The chemical problem at this site is that hydrocarbon side chains share a helical surface with acidic and basic ones, so a binder has to cover greasy patches without stranding nearby charges. The target is a DUF465 domain-containing protein from a Candidatus Bathyarchaeota archaeon, possibly just one domain of it, and the binder is a nanobody. All structures and binding effects here are computed, not measured, and may be mistaken.

Target sequence: MSALMAGDKRVEREYRRLLKERDRLVDELRDLKKRYEKGEMDEETYQRNRYDLERRIVEVMDRITQLKFLLGAG

Starting nanobody: QVQLQESGGGSVQPGGSLTLSCAASGYTGSVLAMGWFRQAPGKENEGVAAISSSGGSTTYADSVKGRFTISRDNAKDTVYLRMNSLKPEDTAIYYCASSFFFSLDSSEYSYWGQGTQVTVSS

Predicted structure:
């Protein structure tokens, strides 16, 4: 297998890994909101953790877009 | 960078129709709920319609039910608001917004467009 084909498979595996990470982080964000609605944290803590999670999800989504472009040329 | 751009605004006579579009960039829209909000002169921002990330759930303000339809095309990362039977009270700047939570509550929305003007007058 050429180095180019091995690189393509590595990019594809990372793309799929990032999709799963995105979904995991979205689940974590939804769980955070449920805990806040149950009164398990104050609003300041909730908003800070929500902001951090949303930032991480956007970063993962940006990376997904970059890899999708590489895999399909668009 | 999440960016939203509205289009399709304009002036129409009462009873007319317009379709607004909201193009999203910098992320995949399939994980974000989207909403349309409006602000008329001298009034507070009002939730108009929202659609879940999958497009399987929609909700509307009572004032627009039966006249407005929200839809999405996740392949194009675009959300639409089809507005029929427009009335003068629908005159406002219309904003597209996105959130990880399906809601008509503007405080749940983190990312906002710049707005597009809709004017309904004879």
């Amino acid at each position: 297998m050429s180095a180019l084909m091995a690189g393509d498979k590595r990019v594809e595996r990372e793309y799929r890994r990032l999709l799963k990470e995105r979904d995991r982080l979205v689940d974590e964000l939804r769980d955070l909101k449920k805990r806040y609605e149950k009164g398990e944290m104050d609003e300041e803590t909730y908003q800070r953790n929500r902001y951090d999670l949303e930032r991480r999800i956007v970063e993962v989504m940006d990376r997904i877009t970059q890899l999708k472009f590489l895999l399909g040329a668009g | 960078q999440v960016q939203l751009q509205e289009s399709g605004g304009g002036s129409v006579q009462p009873g007319g129709s317009l379709t607004l579009s909201c193009a999203a960039s910098g992320y995949t829209g399939s994980v974000l709920a989207m909403g349309w909000f409006r602000q008329a002169p001298g009034k507070e921002n009002e939730g108009v319609a929202a659609i879940s990330s999958s497009g399987g759930s929609t909700t509307y303000a009572d004032s627009v039910k039966g006249r407005f339809t929200i839809s999405r095309d996740n392949a194009k990362d675009t959300v639409y608001l089809r507005m029929n039977s427009l009335k003068p009270e629908d005159t406002a700047i219309y904003y597209c917004a996105s959130s990880f939570f399906f809601s008509l509550d503007s405080s749940e929305y983190s990312y906002w467009g710049q707005g597009t003007q809709v004017t309904v007058s004879s």

Numbering runs sequentially along each chain, with no antibody scheme. Edits are always to the nanobody, usually in its binding loops (CDR1 to CDR3). Each step is compared with the running best, initially the starting design.

## Step 1: positions 26 and 100

Q: What follows from Gly26Asn in CDR1 with Phe100Met in CDR3?

A: Computed binding goes down sharply. Gly26 only grazes target Asp62, while Phe100 rests against target Val26, Leu29, Glu54 and Ile57. The variant has no dependable pose, and this step alone cannot separate the edits.

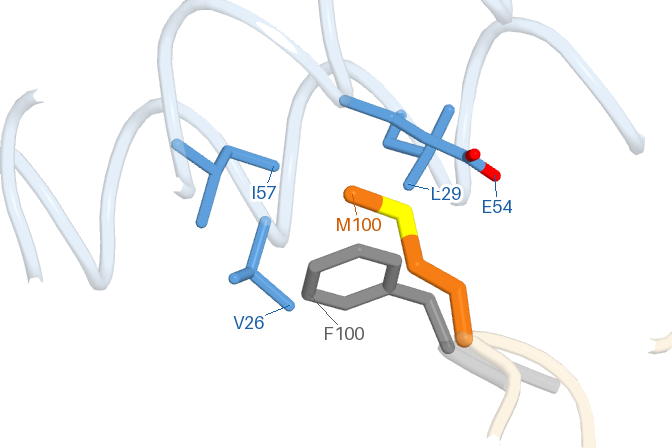
Phe100Met laid onto the earlier pose, with the old side chain gray, the new one orange and target Val26, Leu29, Glu54 and Ile57 blue. The close-ups each come from a single predicted structure, whose polar contacts are dashed; the description keeps to bonds found in a majority of the models.

## Step 2: position 100

Q: How does Phe100Tyr fare?

A: It ranks far lower, and its placement is uncertain. Tyrosine keeps the ring but adds a hydroxyl, which may be hard to accommodate beside target Val26, Leu29 and Ile57, none of which can hydrogen-bond through its side chain.

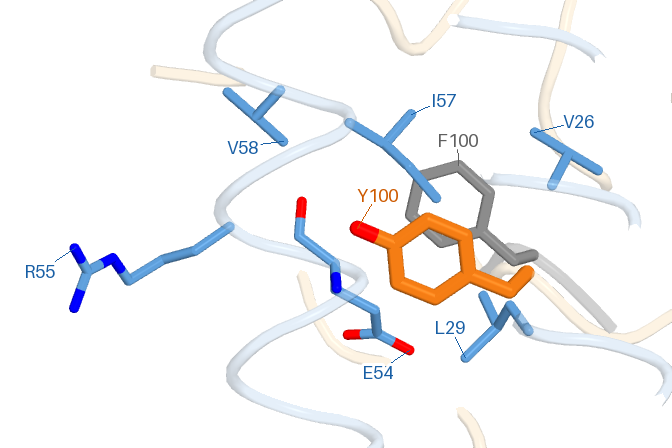
Phe100Tyr laid onto the earlier pose, near target Val26, Leu29, Glu54 and Ile57.

## Step 3: position 101

Q: What does Phe101Asp do in CDR3?

A: It is predicted to destabilize the complex greatly, leaving no reliable pose. Phe101 lies against target Leu29, Lys33 and Arg50. Lysine and arginine have long hydrocarbon stems, and covering these probably matters more here than pairing with their charged tips.

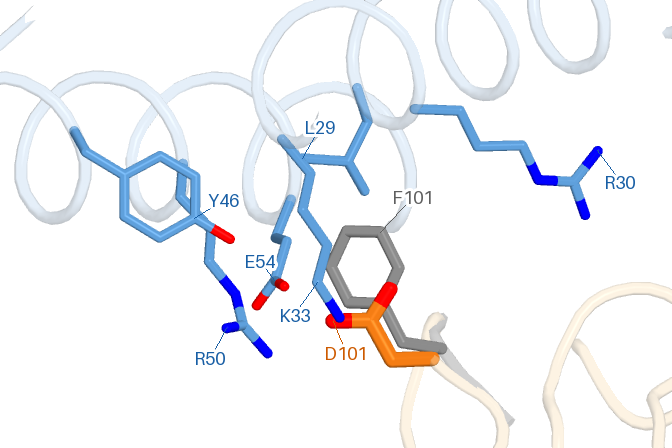
Phe101Asp laid onto the earlier pose, near target Leu29, Lys33 and Arg50.

## Step 4: position 100

Q: What about Phe100Met alone?

A: The variant is predicted to bind far more weakly, again without a settled pose. Methionine is hydrophobic but flexible, and may fit target Leu29 and Ile57 less well than a flat ring. This edit could account for step 1, leaving the effect of Gly26Asn unknown.

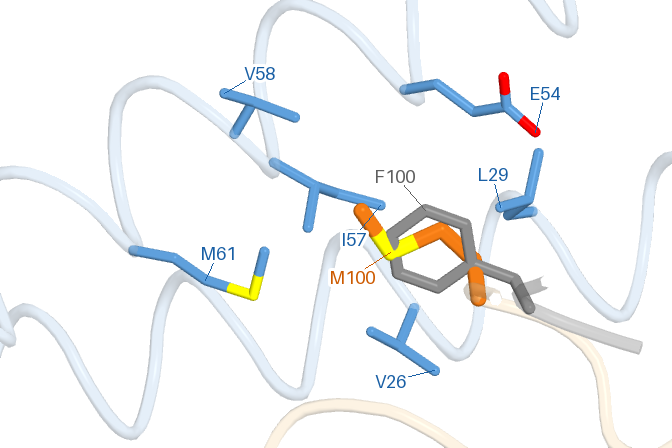
Phe100Met with target Val26, Leu29, Glu54 and Ile57.

## Step 5: position 101

Q: How does Phe101Trp compare?

A: Computed binding drops steeply, and the nanobody cannot be placed with confidence. Tryptophan is aromatic too, but its fused rings may be too bulky for the space beside target Leu29, Lys33 and Arg50.

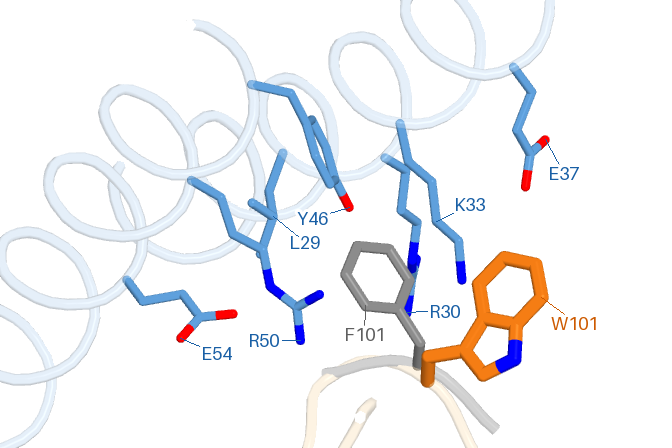
Phe101Trp laid onto the earlier pose, near target Leu29, Lys33 and Arg50.

## Step 6: positions 53 and 101

Q: What happens with Ser53Asn in CDR2 and Phe101Leu?

A: The pair ranks lower and yields no trustworthy pose. Ser53 has no lasting contact with the target, so suspicion falls on exchanging the Phe101 ring for a smaller, branched group. Neither edit is tested alone, however.

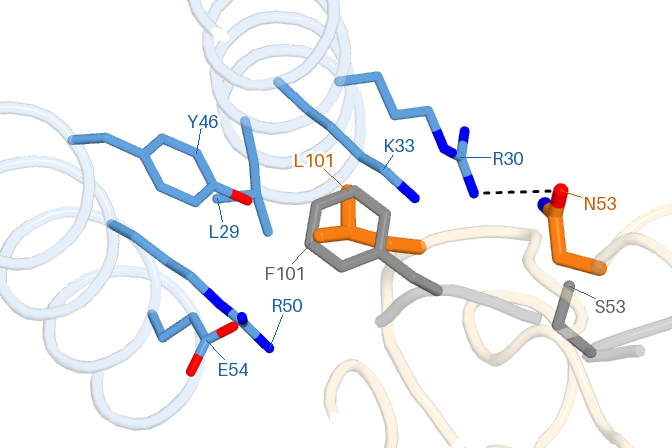
Phe101Leu, made with Ser53Asn, near target Leu29, Lys33 and Arg50.

## Step 7: position 26

Q: What is the effect of Gly26Ser?

A: Computed binding goes up, and Ser26 joins the running best. A faint contact with target Asp62 gives way to one with target Thr65, which explains little. Serine is less flexible than glycine and might steady CDR1.

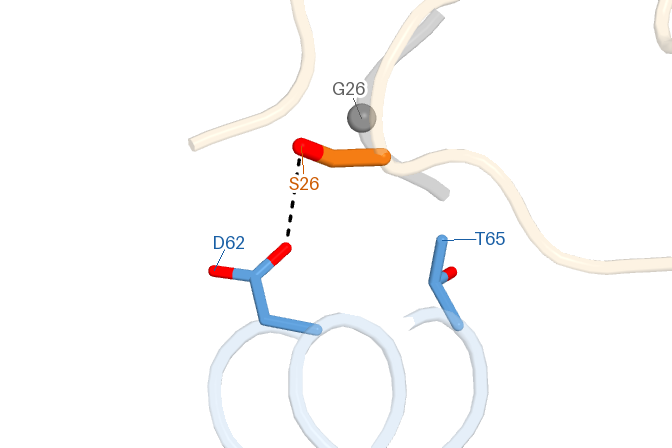
Gly26Ser with target Asp62 and Thr65.

## Step 8: position 101

Q: How does Phe101Trp fare with Ser26 present?

A: It is predicted to diminish binding greatly. Phe101 now meets target Arg30 as well as Leu29, Lys33 and Arg50, whereas the tryptophan variant again lacks a credible pose. Excess bulk remains a plausible cause.

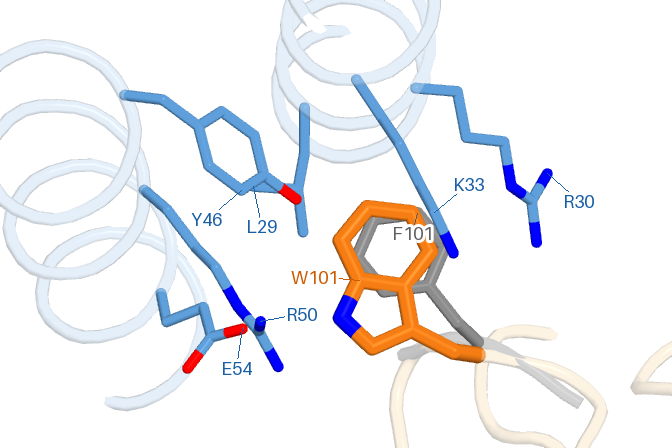
Phe101Trp with target Leu29, Arg30, Lys33 and Arg50.

## Step 9: position 32

Q: What does Leu32Met do in CDR1?

A: It is predicted to boost binding, and Met32 is carried forward. Both side chains merely brush target Met61, so the contacts do not explain the gain. Unbranched methionine may sit more comfortably within the nanobody's loops.

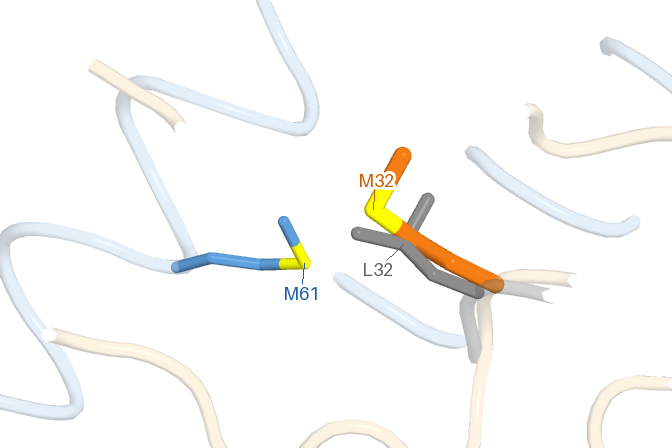
Leu32Met beside target Met61.

## Step 10: positions 99 and 101

Q: What comes of Ser99Asp with Phe101Leu, both in CDR3?

A: The design ranks far lower, with no convincing pose. Ser99 lightly touches target Arg50, but any attraction from an aspartate is not enough to rescue this pair. Phe101Leu has now lost with different partners, which suggests, without proving, that the ring matters.

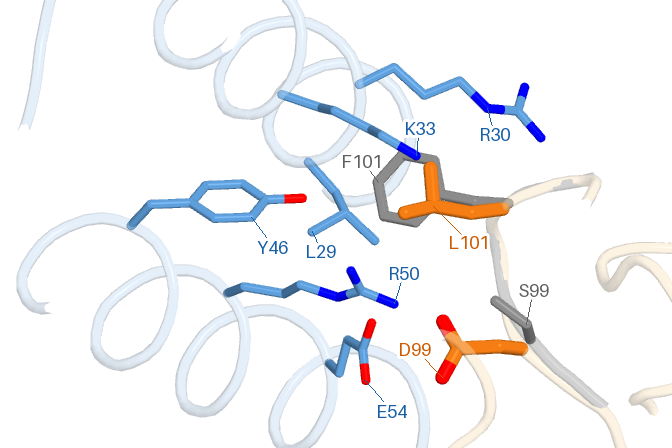
Phe101Leu, made with Ser99Asp, laid onto the earlier pose near target Leu29, Arg30, Lys33 and Arg50.

## Step 11: positions 108 and 110

Q: How do Glu108Tyr and Ser110Asp in CDR3 perform?

A: They are predicted to destabilize the complex severely, and the pose becomes uncertain. Glu108 forms salt bridges with target Lys33 and Arg50, which neutral tyrosine cannot. Ser110 hydrogen-bonds to target Glu54, which an aspartate would tend to repel. Either edit could be responsible.

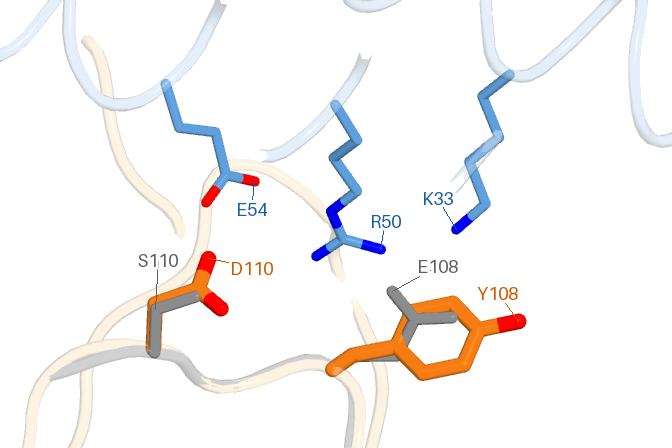
Glu108Tyr and Ser110Asp laid onto the earlier pose, near target Lys33, Arg50 and Glu54.

## Step 12: position 100

Q: What does Phe100Tyr do alongside Ser26 and Met32?

A: Computed binding goes down heavily, and no firm pose emerges. Phe100 now nestles against target Leu29, Glu54, Ile57 and Met61. This patch is still mostly nonpolar, so the hydroxyl probably poses the same difficulty as in step 2.

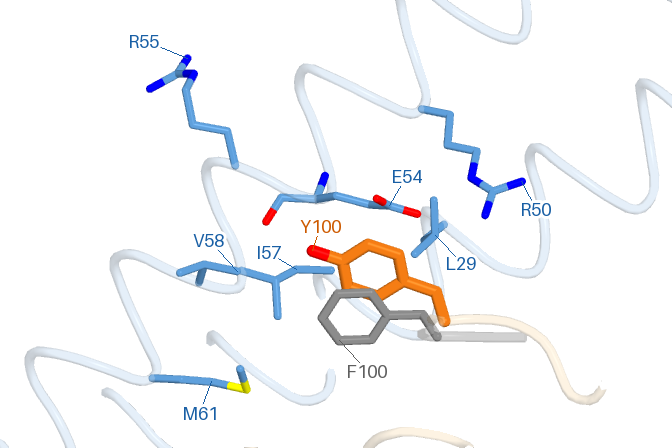
Phe100Tyr laid onto the earlier pose, near target Leu29, Glu54, Ile57 and Met61.

## Step 13: positions 29 and 32

Q: What follows from Gly29Ile with Met32Leu in CDR1?

A: The variant is predicted to bind much more weakly. Nanobody position 29 has no consistent target contact before or after, and position 32 still just skims target Met61, so contacts offer no explanation. Undoing step 9 probably costs something, and isoleucine may strain a loop shape that glycine permits.

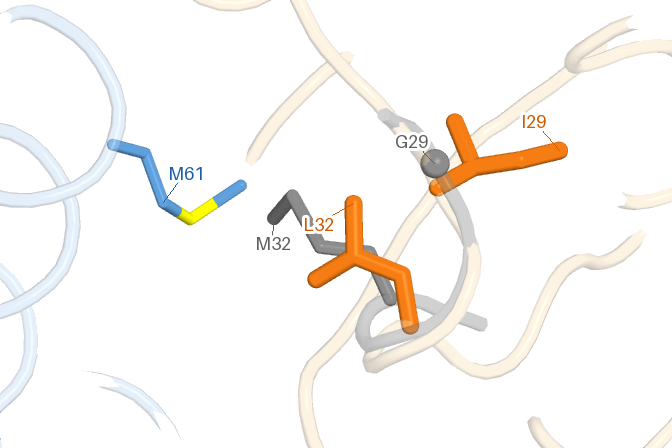
Met32Leu, made with Gly29Ile, beside target Met61.

## Step 14: position 100

Q: How does Phe100Val fare?

A: It ranks far lower and cannot be reliably positioned. Valine is probably too short to span target Leu29, Ile57 and Met61. Together with the methionine result, this suggests that hydrophobicity is insufficient without the matching shape.

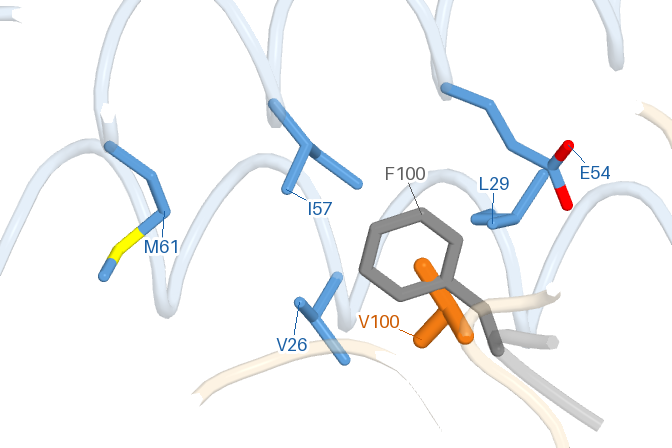
Phe100Val with target Leu29, Glu54, Ile57 and Met61.

## Step 15: positions 101 and 108

Q: What happens with Phe101Met and Glu108Ala?

A: Together they are predicted to diminish binding substantially. Met101 still leans on target Lys33 but loses the ring's contacts with Leu29, Arg30 and Arg50. Ala108 keeps the backbone hydrogen bond to target Arg50 but gives up the salt bridges to Lys33 and Arg50. Both losses plausibly contribute.

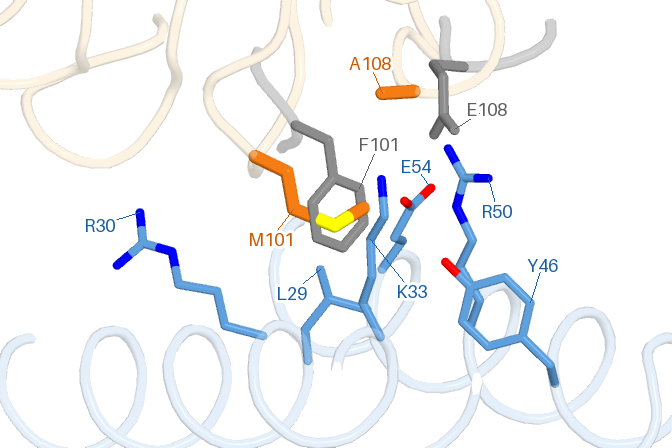
Phe101Met and Glu108Ala with target Leu29, Arg30, Lys33 and Arg50.

## Step 16: position 110

Q: What is the effect of Ser110Lys?

A: Computed binding goes down, even though the hydrogen bond to target Glu54 becomes a salt bridge. Pairing these charges may not repay the cost of stripping away water and restraining a long side chain. Nearby target Arg50 might also repel lysine.

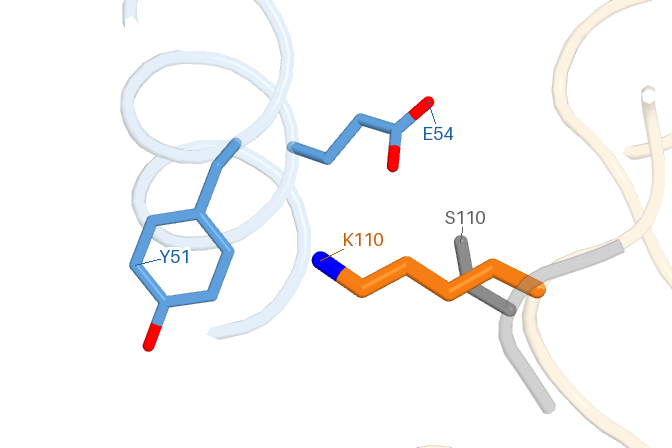
Ser110Lys with target Tyr51 and Glu54.

## Step 17: positions 107 and 108

Q: What comes of Ser107Asp with Glu108Asp in CDR3?

A: The design is predicted to bind more tightly, and both edits are kept. Ser107 has no persistent target contact, but Asp107 makes a backbone hydrogen bond to target Arg50. Asp108 retains the salt bridge to target Lys33 and the backbone bond to Arg50, losing only the Arg50 salt bridge. Nanobody Ser110 also gains a hydrogen bond to Arg50. The loop may suit this basic patch better, though neither edit can be credited alone.

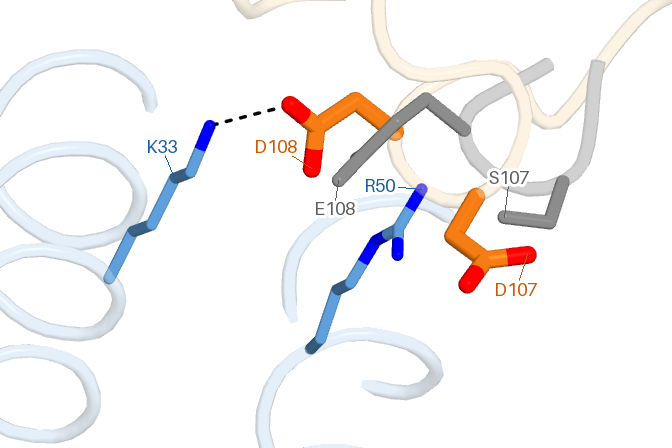
Ser107Asp and Glu108Asp with target Lys33 and Arg50.

## What the target wants

The best design overall comes from step 17 and carries Gly26Ser, Leu32Met, Ser107Asp and Glu108Asp. It ranks far higher than the start, with moderate confidence in its predicted interface.

Final nanobody: QVQLQESGGGSVQPGGSLTLSCAASSYTGSVMAMGWFRQAPGKENEGVAAISSSGGSTTYADSVKGRFTISRDNAKDTVYLRMNSLKPEDTAIYYCASSFFFSLDSDDYSYWGQGTQVTVSS

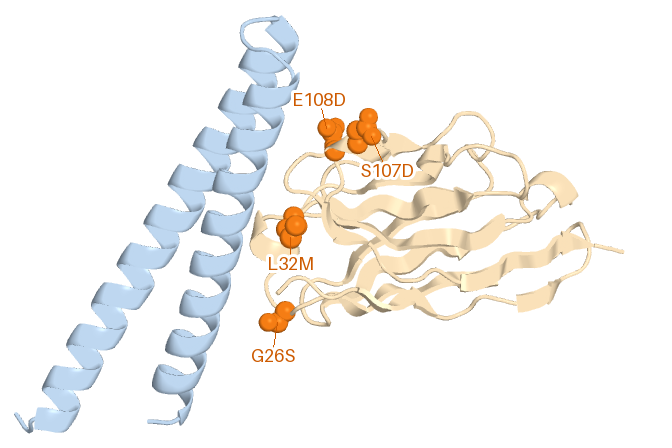
The final complex, with the target pale blue, the nanobody pale orange and side chains that differ from the start as orange spheres.

The predictions favor phenylalanine at nanobody positions 100 and 101. Phe100 covers target Leu29, Glu54, Ile57 and Met61, while Phe101 covers target Leu29, Arg30, Lys33 and Arg50. Every variant replacing either ring ranks lower, whether the substitute is smaller, larger or more polar.

Nearby, the predictions favor short polar side chains: aspartates at nanobody positions 107 and 108 facing target Arg50 and Lys33, and Ser110 bonding to target Arg50 and Glu54. They disfavor lysine at 110, as well as the paired edits that remove the acid at 108.

In CDR1, they favor Ser26 and Met32, for reasons the contacts leave open, and suggest keeping Gly29. Nanobody Tyr27 and Val31 lie against target Met61, and nanobody Gln1 and Tyr27 hydrogen-bond to target Asp62, but these positions are never edited, so their preferences remain unknown.